The target is a cysteine hydrolase family protein from Lactobacillaceae.

Target sequence: MEQNILLVIDVQVGTMRFLWGKQEFLKRINSLIKDFRDRRQPIIFVKQAHQGTFYPGLNVQEDDMVFMKKHPSAFTVPKFAQQLQQLQPDKLVVTGLMSNACVQATTVSALKNNYAVVLVEDAHDSVIKPLRNFYNKVLSSRGAQLIATADYLKNISSHKNNLTAR

Starting minibinder sequence: DEIEEQYLAVPFEDDGKDYVVPFLVRREGDDETIGAKVYPADSDDIDPDDLDDGYDDLPDSVKAKIRDAIDWFFDEN

Predicted starting complex, target first:
């Protein structure tokens, strides 16, 4: 049985402030959170220092794993890296904010640490909208696997992978 | 080897119009090169491979933002 970890990066009042499409973005994130809870798969929330509380309506619970970081990559937090080593996930499923900053830095770190990364192509975002798809291309070229939220939720994670798989 | 490549981006506004400047910074030892291109902030489908031209012609204020972004990304602290 495949065991994945959902990373929810920096979905906070500060990072959401100027984001167009907040409600649809939050809905996609919360749908993924619900899926992971229903499947009893781990979820890790990450907060950036000085960006405020988790955004109201994010489905975070008091007993969830939360790590605070001061730098773009979550891998700069030793306990975060240690937690991943202890859990030994098959894949890291990356979501959150922002595409051009902490999402890409954490994704690059994850790839460098030999984790398989699934980047949920519409569950990360930027104030500068072209950058979401720009980083989908950049991070895919570095080895991240792309999937849309809807395809992940249908357990069609192979939709993007199986386009080349035979 | 010691070659590092990273794609970053900075915004800027000129005469009420919003732009984005994706750039590729490449570090090899002490050498650093930057390829950049200016796009409207509402552009569709920016190509990461199309960033080799344009850095030298950018305004100094935009180059300063690029320097800040590089320092921010590679700052271990």
């Amino acid at each position: 049985m495949e065991q994945n970890i959902l990373l929810v990066i920096d979905v906070q009042v500060g990072t959401m402030r100027f984001l167009w499409g907040k409600q649809e973005f939050l809905k996609r994130i919360n749908s993924l959170i619900k899926d992971f809870r229903d499947r009893r798969q781990p979820i890790i929330f990450v907060k950036q220092a000085h960006q405020g509380t988790f955004y109201p309506g994010l489905n975070v619970q008091e007993d969830d794993m939360v790590f605070m970081k001061k730098h773009p990559s979550a891998f700069t937090v030793p306990k975060f890296a240690q937690q991943l080593q202890q859990l030994q996930p098959d894949k890291l499923v990356v979501t959150g904010l922002m595409s051009n900053a902490c999402v890409q830095a954490t994704t690059v770190s994850a790839l460098k640490n030999n984790y398989a990364v699934v980047l949920v192509e519409d569950a990360h975002d930027s104030v500068i909208k072209p950058l979401r798809n720009f980083y989908n291309k950049v991070l895919s070229s570095r080895g991240a696997q792309l999937i849309a939220t809807a395809d992940y939720l249908k357990n069609i994670s192979s939709h993007k992978n199986n386009l080349t798989a035979r | 080897d010691e070659i590092e490549e990273q794609y970053l981006a900075v915004p800027f506004e000129d005469d009420g119009k919003d732009y984005v400047v994706p750039f590729l910074v490449r570090r090899e030892g002490d050498d650093e090169t930057i390829g950049a291109k200016v796009y409207p902030a509402d552009s569709d489908d920016i190509d990461p491979d199309d960033l080799d031209d344009g850095y030298d012609d950018l305004p100094d204020s935009v180059k300063a933002k690029i320097r800040d972004a590089i320092d921010w990304f590679f700052d271990e602290n």

All structures and effects described here come from computation, not from experiment.

## Candidate 1

Two mutations are made to the binder, E5Q and P48D. The predicted outcome is a large decline in binding, with no reliable pose. In the starting design, which remains the baseline, Glu5 hydrogen-bonds through its backbone to target Arg142, while loop residue Pro48 rests against target Phe134, Lys137 and Val138. Aspartate may suit that largely nonpolar patch poorly, though its effect cannot be separated from that of E5Q.

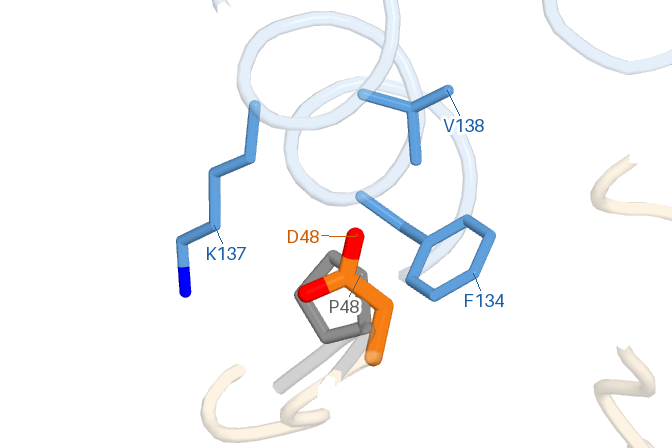
P48D laid onto the earlier pose near Phe134, Lys137 and Val138, with the old side chain gray, the new one orange and target residues blue. In every panel, a dashed line is a polar contact in that particular model; the discussion ignores those that don't recur across predictions.

## Candidate 2

For Y7D, L8F and I46R, the predicted effect is strongly unfavorable, and no dependable complex forms. Tyr7, on the binder's first strand, makes backbone hydrogen bonds to target Gln104 and Tyr135 and lies against Phe134, Tyr135 and Val138. Its neighbor Leu8 also bonds to Tyr135 through the backbone, and loop residue Ile46 covers target Pro130 and Phe134. Placing charges on these hydrophobic surfaces is a likely cost.

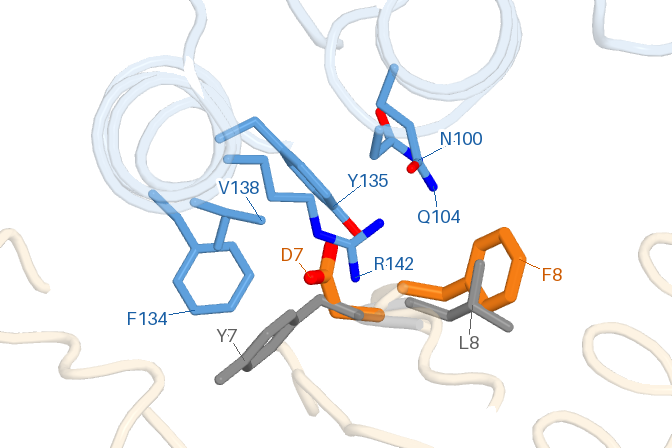
Y7D and L8F laid onto the earlier pose near target Gln104, Phe134 and Tyr135.

## Candidate 3

Within the binder, P22V and E76L decrease predicted affinity. Valine keeps proline's contact with target Phe134 from the second strand, while Leu76 loses glutamate's faint touch on target His71. Binder Asp75 gains contact with His71 and Phe73 with target Gln104, but Val20 lets go of target Leu131. These mixed shifts do not clearly explain the decline.

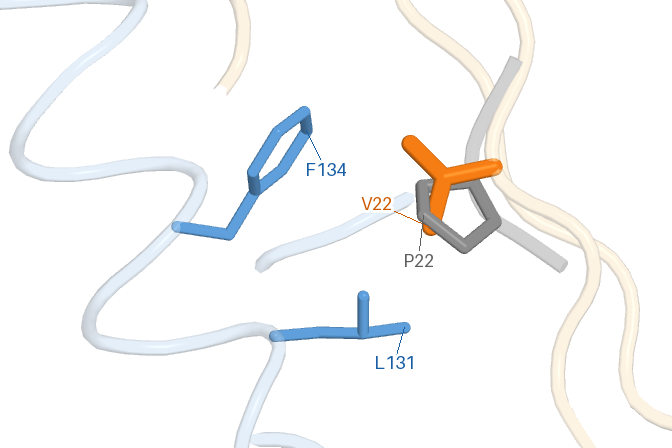
P22V beside target Leu131 and Phe134.

## Candidate 4

The binder receives L8N and V20I. Modelled binding declines sharply, leaving no trustworthy pose. Asparagine could in principle keep Leu8's backbone bond to target Tyr135, but it favors strands less. Isoleucine adds bulk where binder Val20 meets target Ile128 and Leu131. Either could disturb the fit.

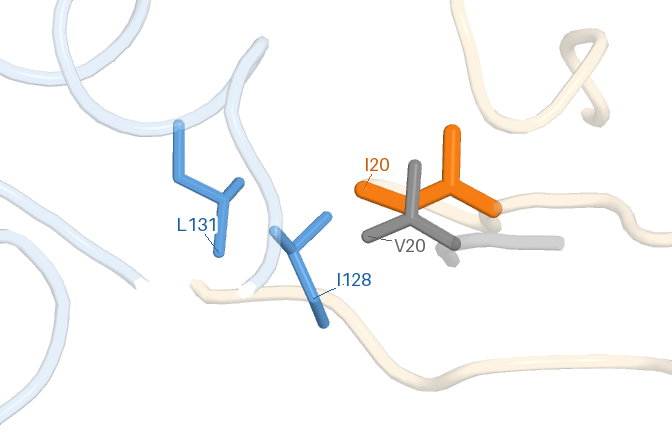
V20I beside target Ile128 and Leu131.

## Candidate 5

Q6F, P22V and I46M together are predicted to be strongly favorable for binding. On the binder's first strand, Phe6 trades glutamine's hydrogen bond to target Gln104 for packing against Gln104 and Val108. Val22 still meets target Phe134. Met46 retains the contacts with target Pro130 and Phe134 and adds a backbone hydrogen bond to Lys137.

Elsewhere, binder Phe73 reaches target Ala101, while Val20 loses target Leu131 and Asp45 loses its salt bridge to Lys137. Broader nonpolar coverage plausibly outweighs the losses, although no single mutation can be credited. This candidate becomes the baseline.

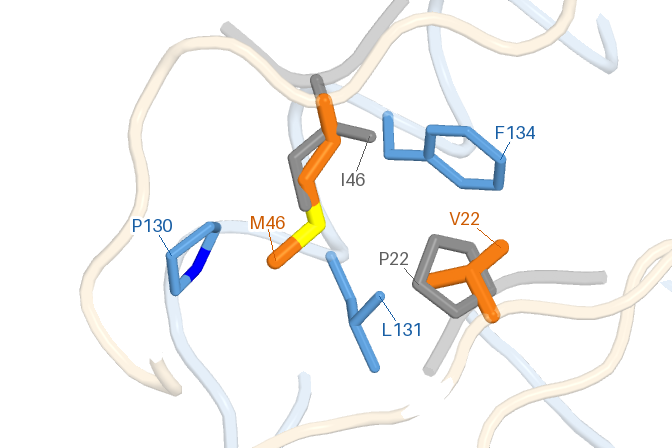
I46M and P22V beside target Pro130, Leu131 and Phe134.

## Candidate 6

The F6Y, L8I and D75E mutations lower the binder's predicted affinity. Tyr6 keeps the ring's contacts and adds target Ala105, but Ile8 only grazes target Tyr135, without the backbone bond. Glu75 leans on target His71, giving up aspartate's backbone bond to it. The lost hydrogen bonds may matter more than the added packing.

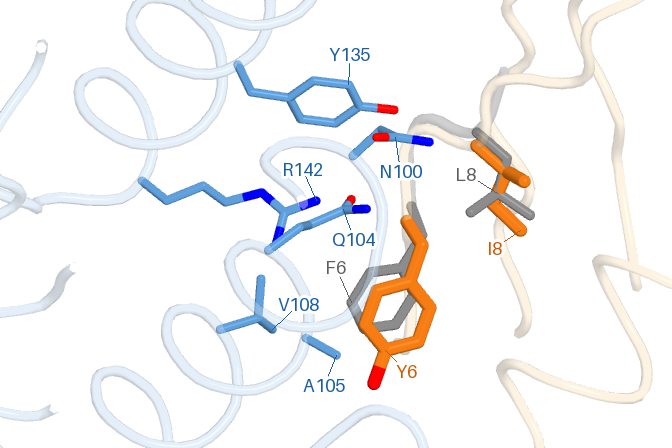
F6Y and L8I near target Gln104, Ala105, Val108 and Tyr135.

## Candidate 7

With F73V and D75R, the computed outcome is a steep decline in binding. Phe73, on the binder's helix, spans target Pro72, Ala101 and Ala105, whereas valine hardly reaches Pro72. Arg75 keeps the backbone bond to target His71 and also lies against it. Binder Glu4 and Glu5 gain salt bridges to target Lys112 and Arg142, respectively, and Phe6 reaches Ala105, yet these apparently cannot replace the ring.

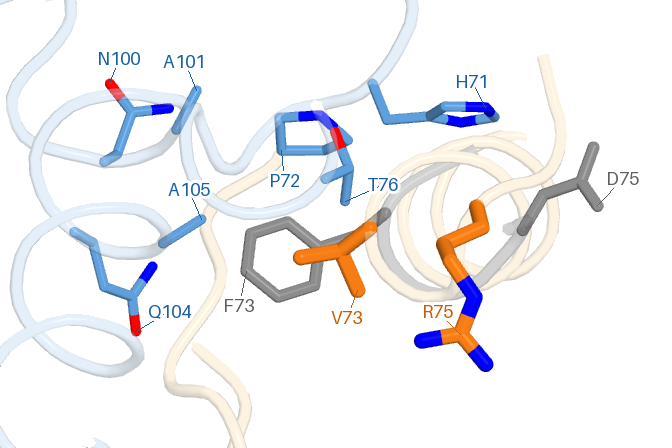
F73V and D75R near target His71, Pro72, Ala101 and Ala105.

## Candidate 8

E5M, A41S and F73L have a strongly unfavorable predicted effect. Met5 preserves the backbone bond to target Arg142, and Ser41, like alanine, only brushes target Ile128 and Pro130. Leu73 holds target Pro72 but loses Ala101 and Ala105. As with valine, a smaller hydrophobic side chain seems unable to cover this patch.

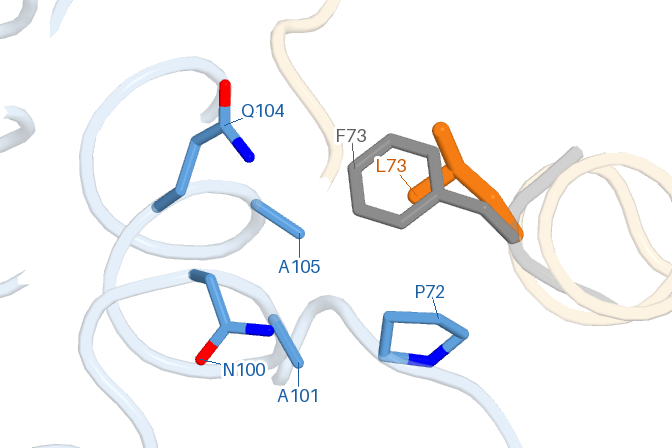
F73L near target Pro72, Ala101 and Ala105.

## Candidate 9

Within the binder, F6N, Y7D and P11V greatly reduce predicted affinity, and no reliable pose emerges. Small polar groups replace the rings that cover target Val108, Phe134 and Tyr135, which probably strips away important packing. Replacing Pro11, which sits against target Ile128, may also contribute.

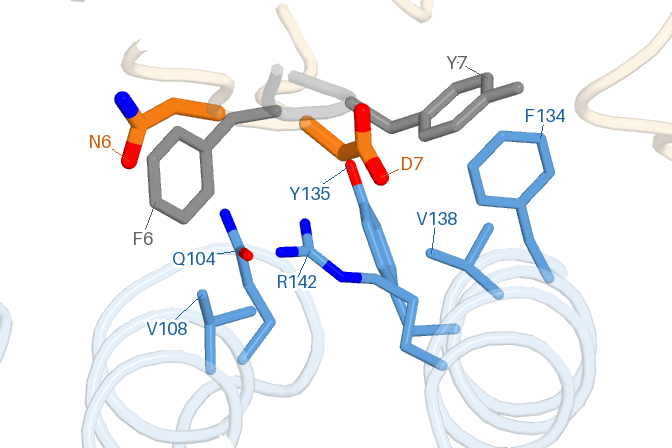
Y7D and F6N near target Gln104, Val108, Phe134 and Tyr135.

## Candidate 10

The binder is given Y7H, M46I and W72H. Predicted binding falls steeply, with no convincing placement on the target. Position 46 reverts to a residue the starting design accommodated, so suspicion falls more on the histidines. They are smaller and more polar than Tyr7, which covers target Phe134 and Tyr135, and Trp72, which covers target Pro72 and Ala101.

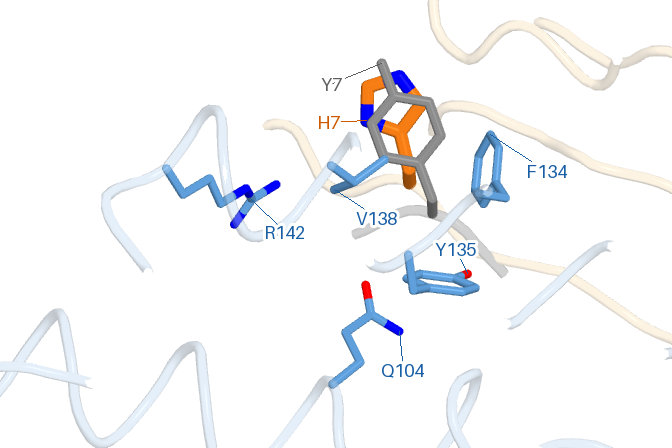
Y7H near target Phe134, Tyr135 and Val138.

## Candidate 11

For S43D and D75G, the predicted effect on binding is roughly neutral. Binder loop position 43 only skims target Pro130 with either residue. Gly75 loses the backbone bond to target His71, suggesting that this bond is dispensable or that S43D offsets its loss. The baseline is unchanged.

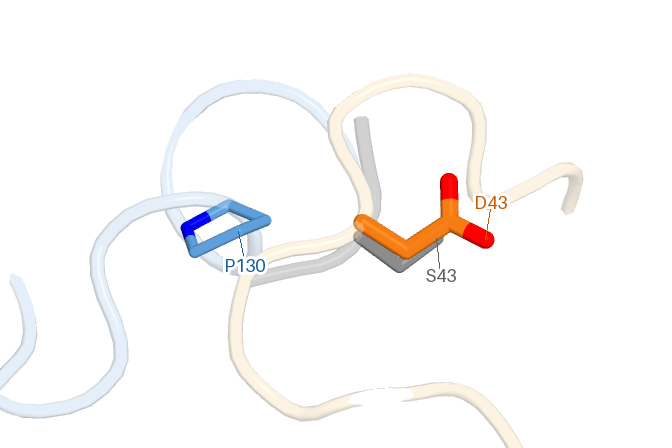
S43D beside target Pro130.

## Candidate 12

The S43D and G54S mutations increase the binder's predicted affinity. Asp43 again only skims target Pro130, and loop position 54 has no persistent target contact before or after. The contacts do not explain the gain, though serine might restrain a loop that glycine leaves flexible. Both mutations enter the baseline.

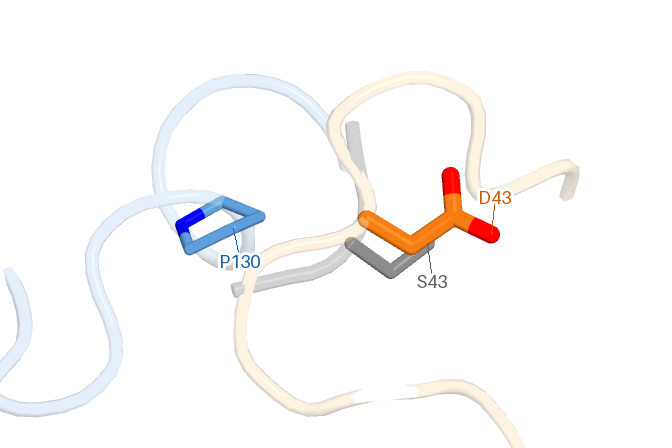
S43D near target Pro130.

## Candidate 13

T33S and G35L are introduced in the binder's third strand, and modelled binding declines. Neither position holds a lasting target contact in either form. The cause may lie within the binder's fold, where leucine needs room that glycine does not.

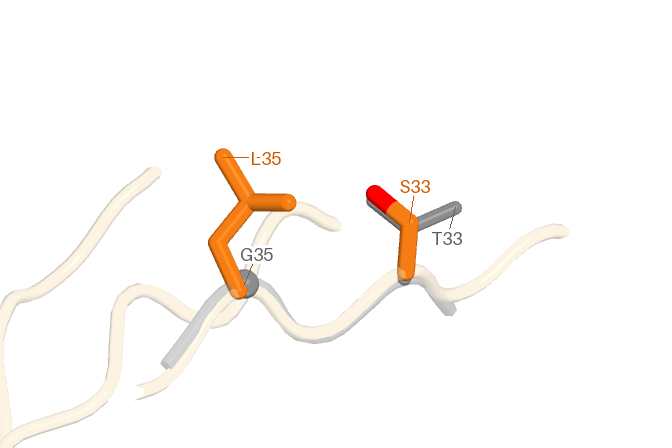
T33S and G35L, with no target residue close enough to be drawn.

## Candidate 14

F6I, W72Y and N77Q are computed to be unfavorable for binding. Ile6 keeps target Gln104 but loses Val108. Tyr72 keeps target Pro72 but loses Ala101, as does binder Phe73. Gln77 gives up a marginal touch on target Lys70 and His71. The smaller side chains at 6 and 72 appear to leave nonpolar surface uncovered.

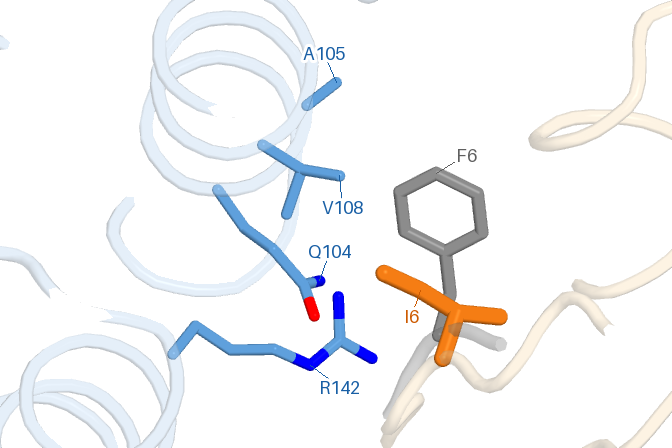
F6I near target Gln104, Ala105 and Val108.

## Candidate 15

Within the binder, E2G and V22K sharply decrease predicted affinity. Gly2 loses only a slight contact with target Lys112. Lys22 still lies against target Phe134, but it brings a charge to a hydrophobic site where proline and valine both fit. The cost of partly burying that charge is a plausible explanation.

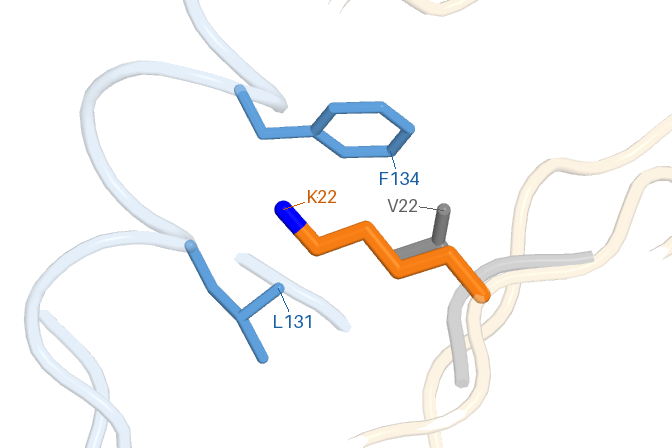
V22K beside target Leu131 and Phe134.

## Candidate 16

The mutations are E2D, Y7Q and E76V, and the predicted outcome is a large drop in binding. Gln7 keeps the backbone bonds and the contacts with target Phe134 and Val138, but no longer packs against Tyr135. Binder Leu8 also loses its bond to Tyr135, suggesting that the Tyr7 ring helps seat the strand. Val76 forfeits a backbone bond to target His71, and Asp2 loses the faint contact with target Lys112, so the blame may be shared.

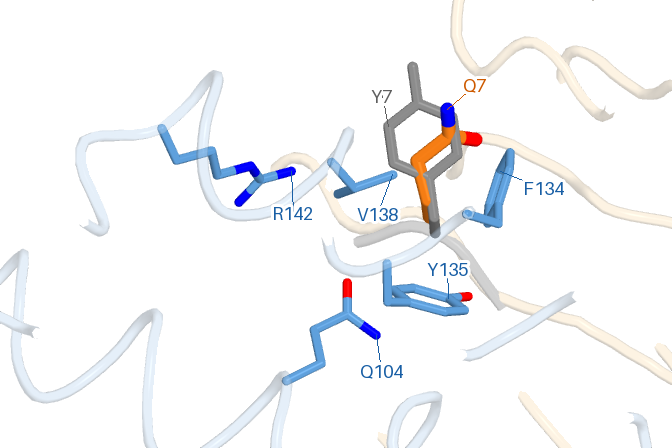
Y7Q near target Gln104, Phe134, Tyr135 and Val138.

## Candidate 17

L8W, P11K and N77L are strongly unfavorable for predicted binding and yield no dependable pose. Tryptophan may crowd the binder strand where it bonds to target Tyr135, while lysine brings a charge toward target Ile128. Asn77 has only a marginal contact to lose.

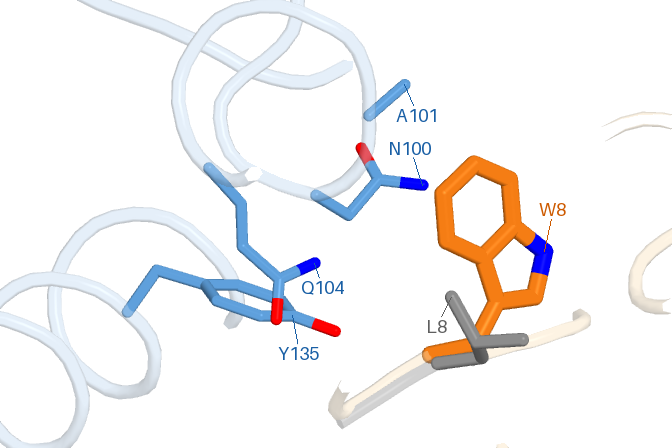
L8W near target Asn100, Ala101, Gln104 and Tyr135.

## Candidate 18

The L24Y and N77H mutations greatly lower the binder's predicted affinity. Position 24, on the second strand, makes no lasting target contact with either residue, and His77 loses only a light touch on target Lys70 and His71. So little interface change does not account for the decline; tyrosine may disturb the binder's own packing.

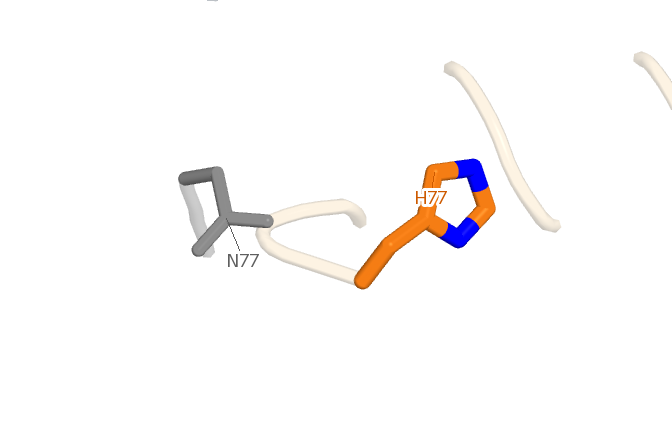
N77H, with the old binder laid onto the new pose and no target residue close enough to be drawn.

## What the target wants

The best design is candidate 12, which carries Q6F, P22V, S43D, I46M and G54S. Its modelled interface is confident, and its predicted binding is far better than that of the starting design.

Final sequence: DEIEEFYLAVPFEDDGKDYVVVFLVRREGDDETIGAKVYPADDDDMDPDDLDDSYDDLPDSVKAKIRDAIDWFFDEN

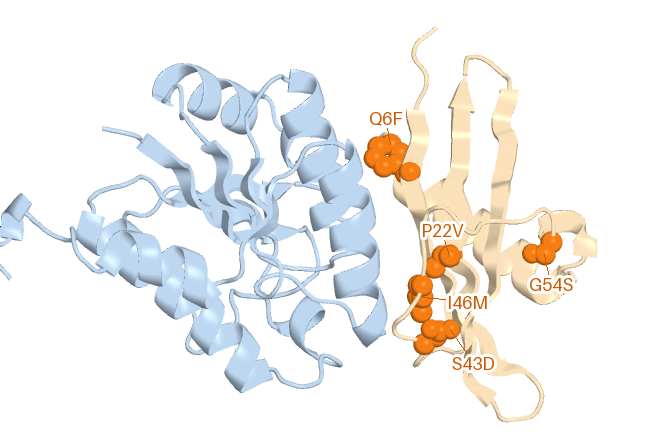
The final complex, with the target pale blue, the binder pale orange and side chains that differ from the start as orange spheres.

The predictions favor a binder strand held by backbone hydrogen bonds from positions 5, 7 and 8 to target Arg142, Gln104 and Tyr135, with leucine retained at 8. Large aromatic side chains surround it: Phe6 against target Gln104 and Val108, Tyr7 against Phe134, Tyr135 and Val138, and the helical pair Trp72 and Phe73 over target Pro72, Ala101 and Ala105.

They also favor nonpolar side chains around target Phe134, supplied by binder Val22, Met46 and Pro48, and compact ones on target Ile128 and Leu131, supplied by Ala9, Pro11 and Val20. The binder's backbone bond from position 75 to target His71 appears less important.

Since every candidate combines mutations, these preferences are inferences. They argue against shrinking the aromatic residues, placing charges on the hydrophobic patches, relying on peripheral salt bridges to replace packing, or adding bulk at binder positions 24 and 35, which may support the fold.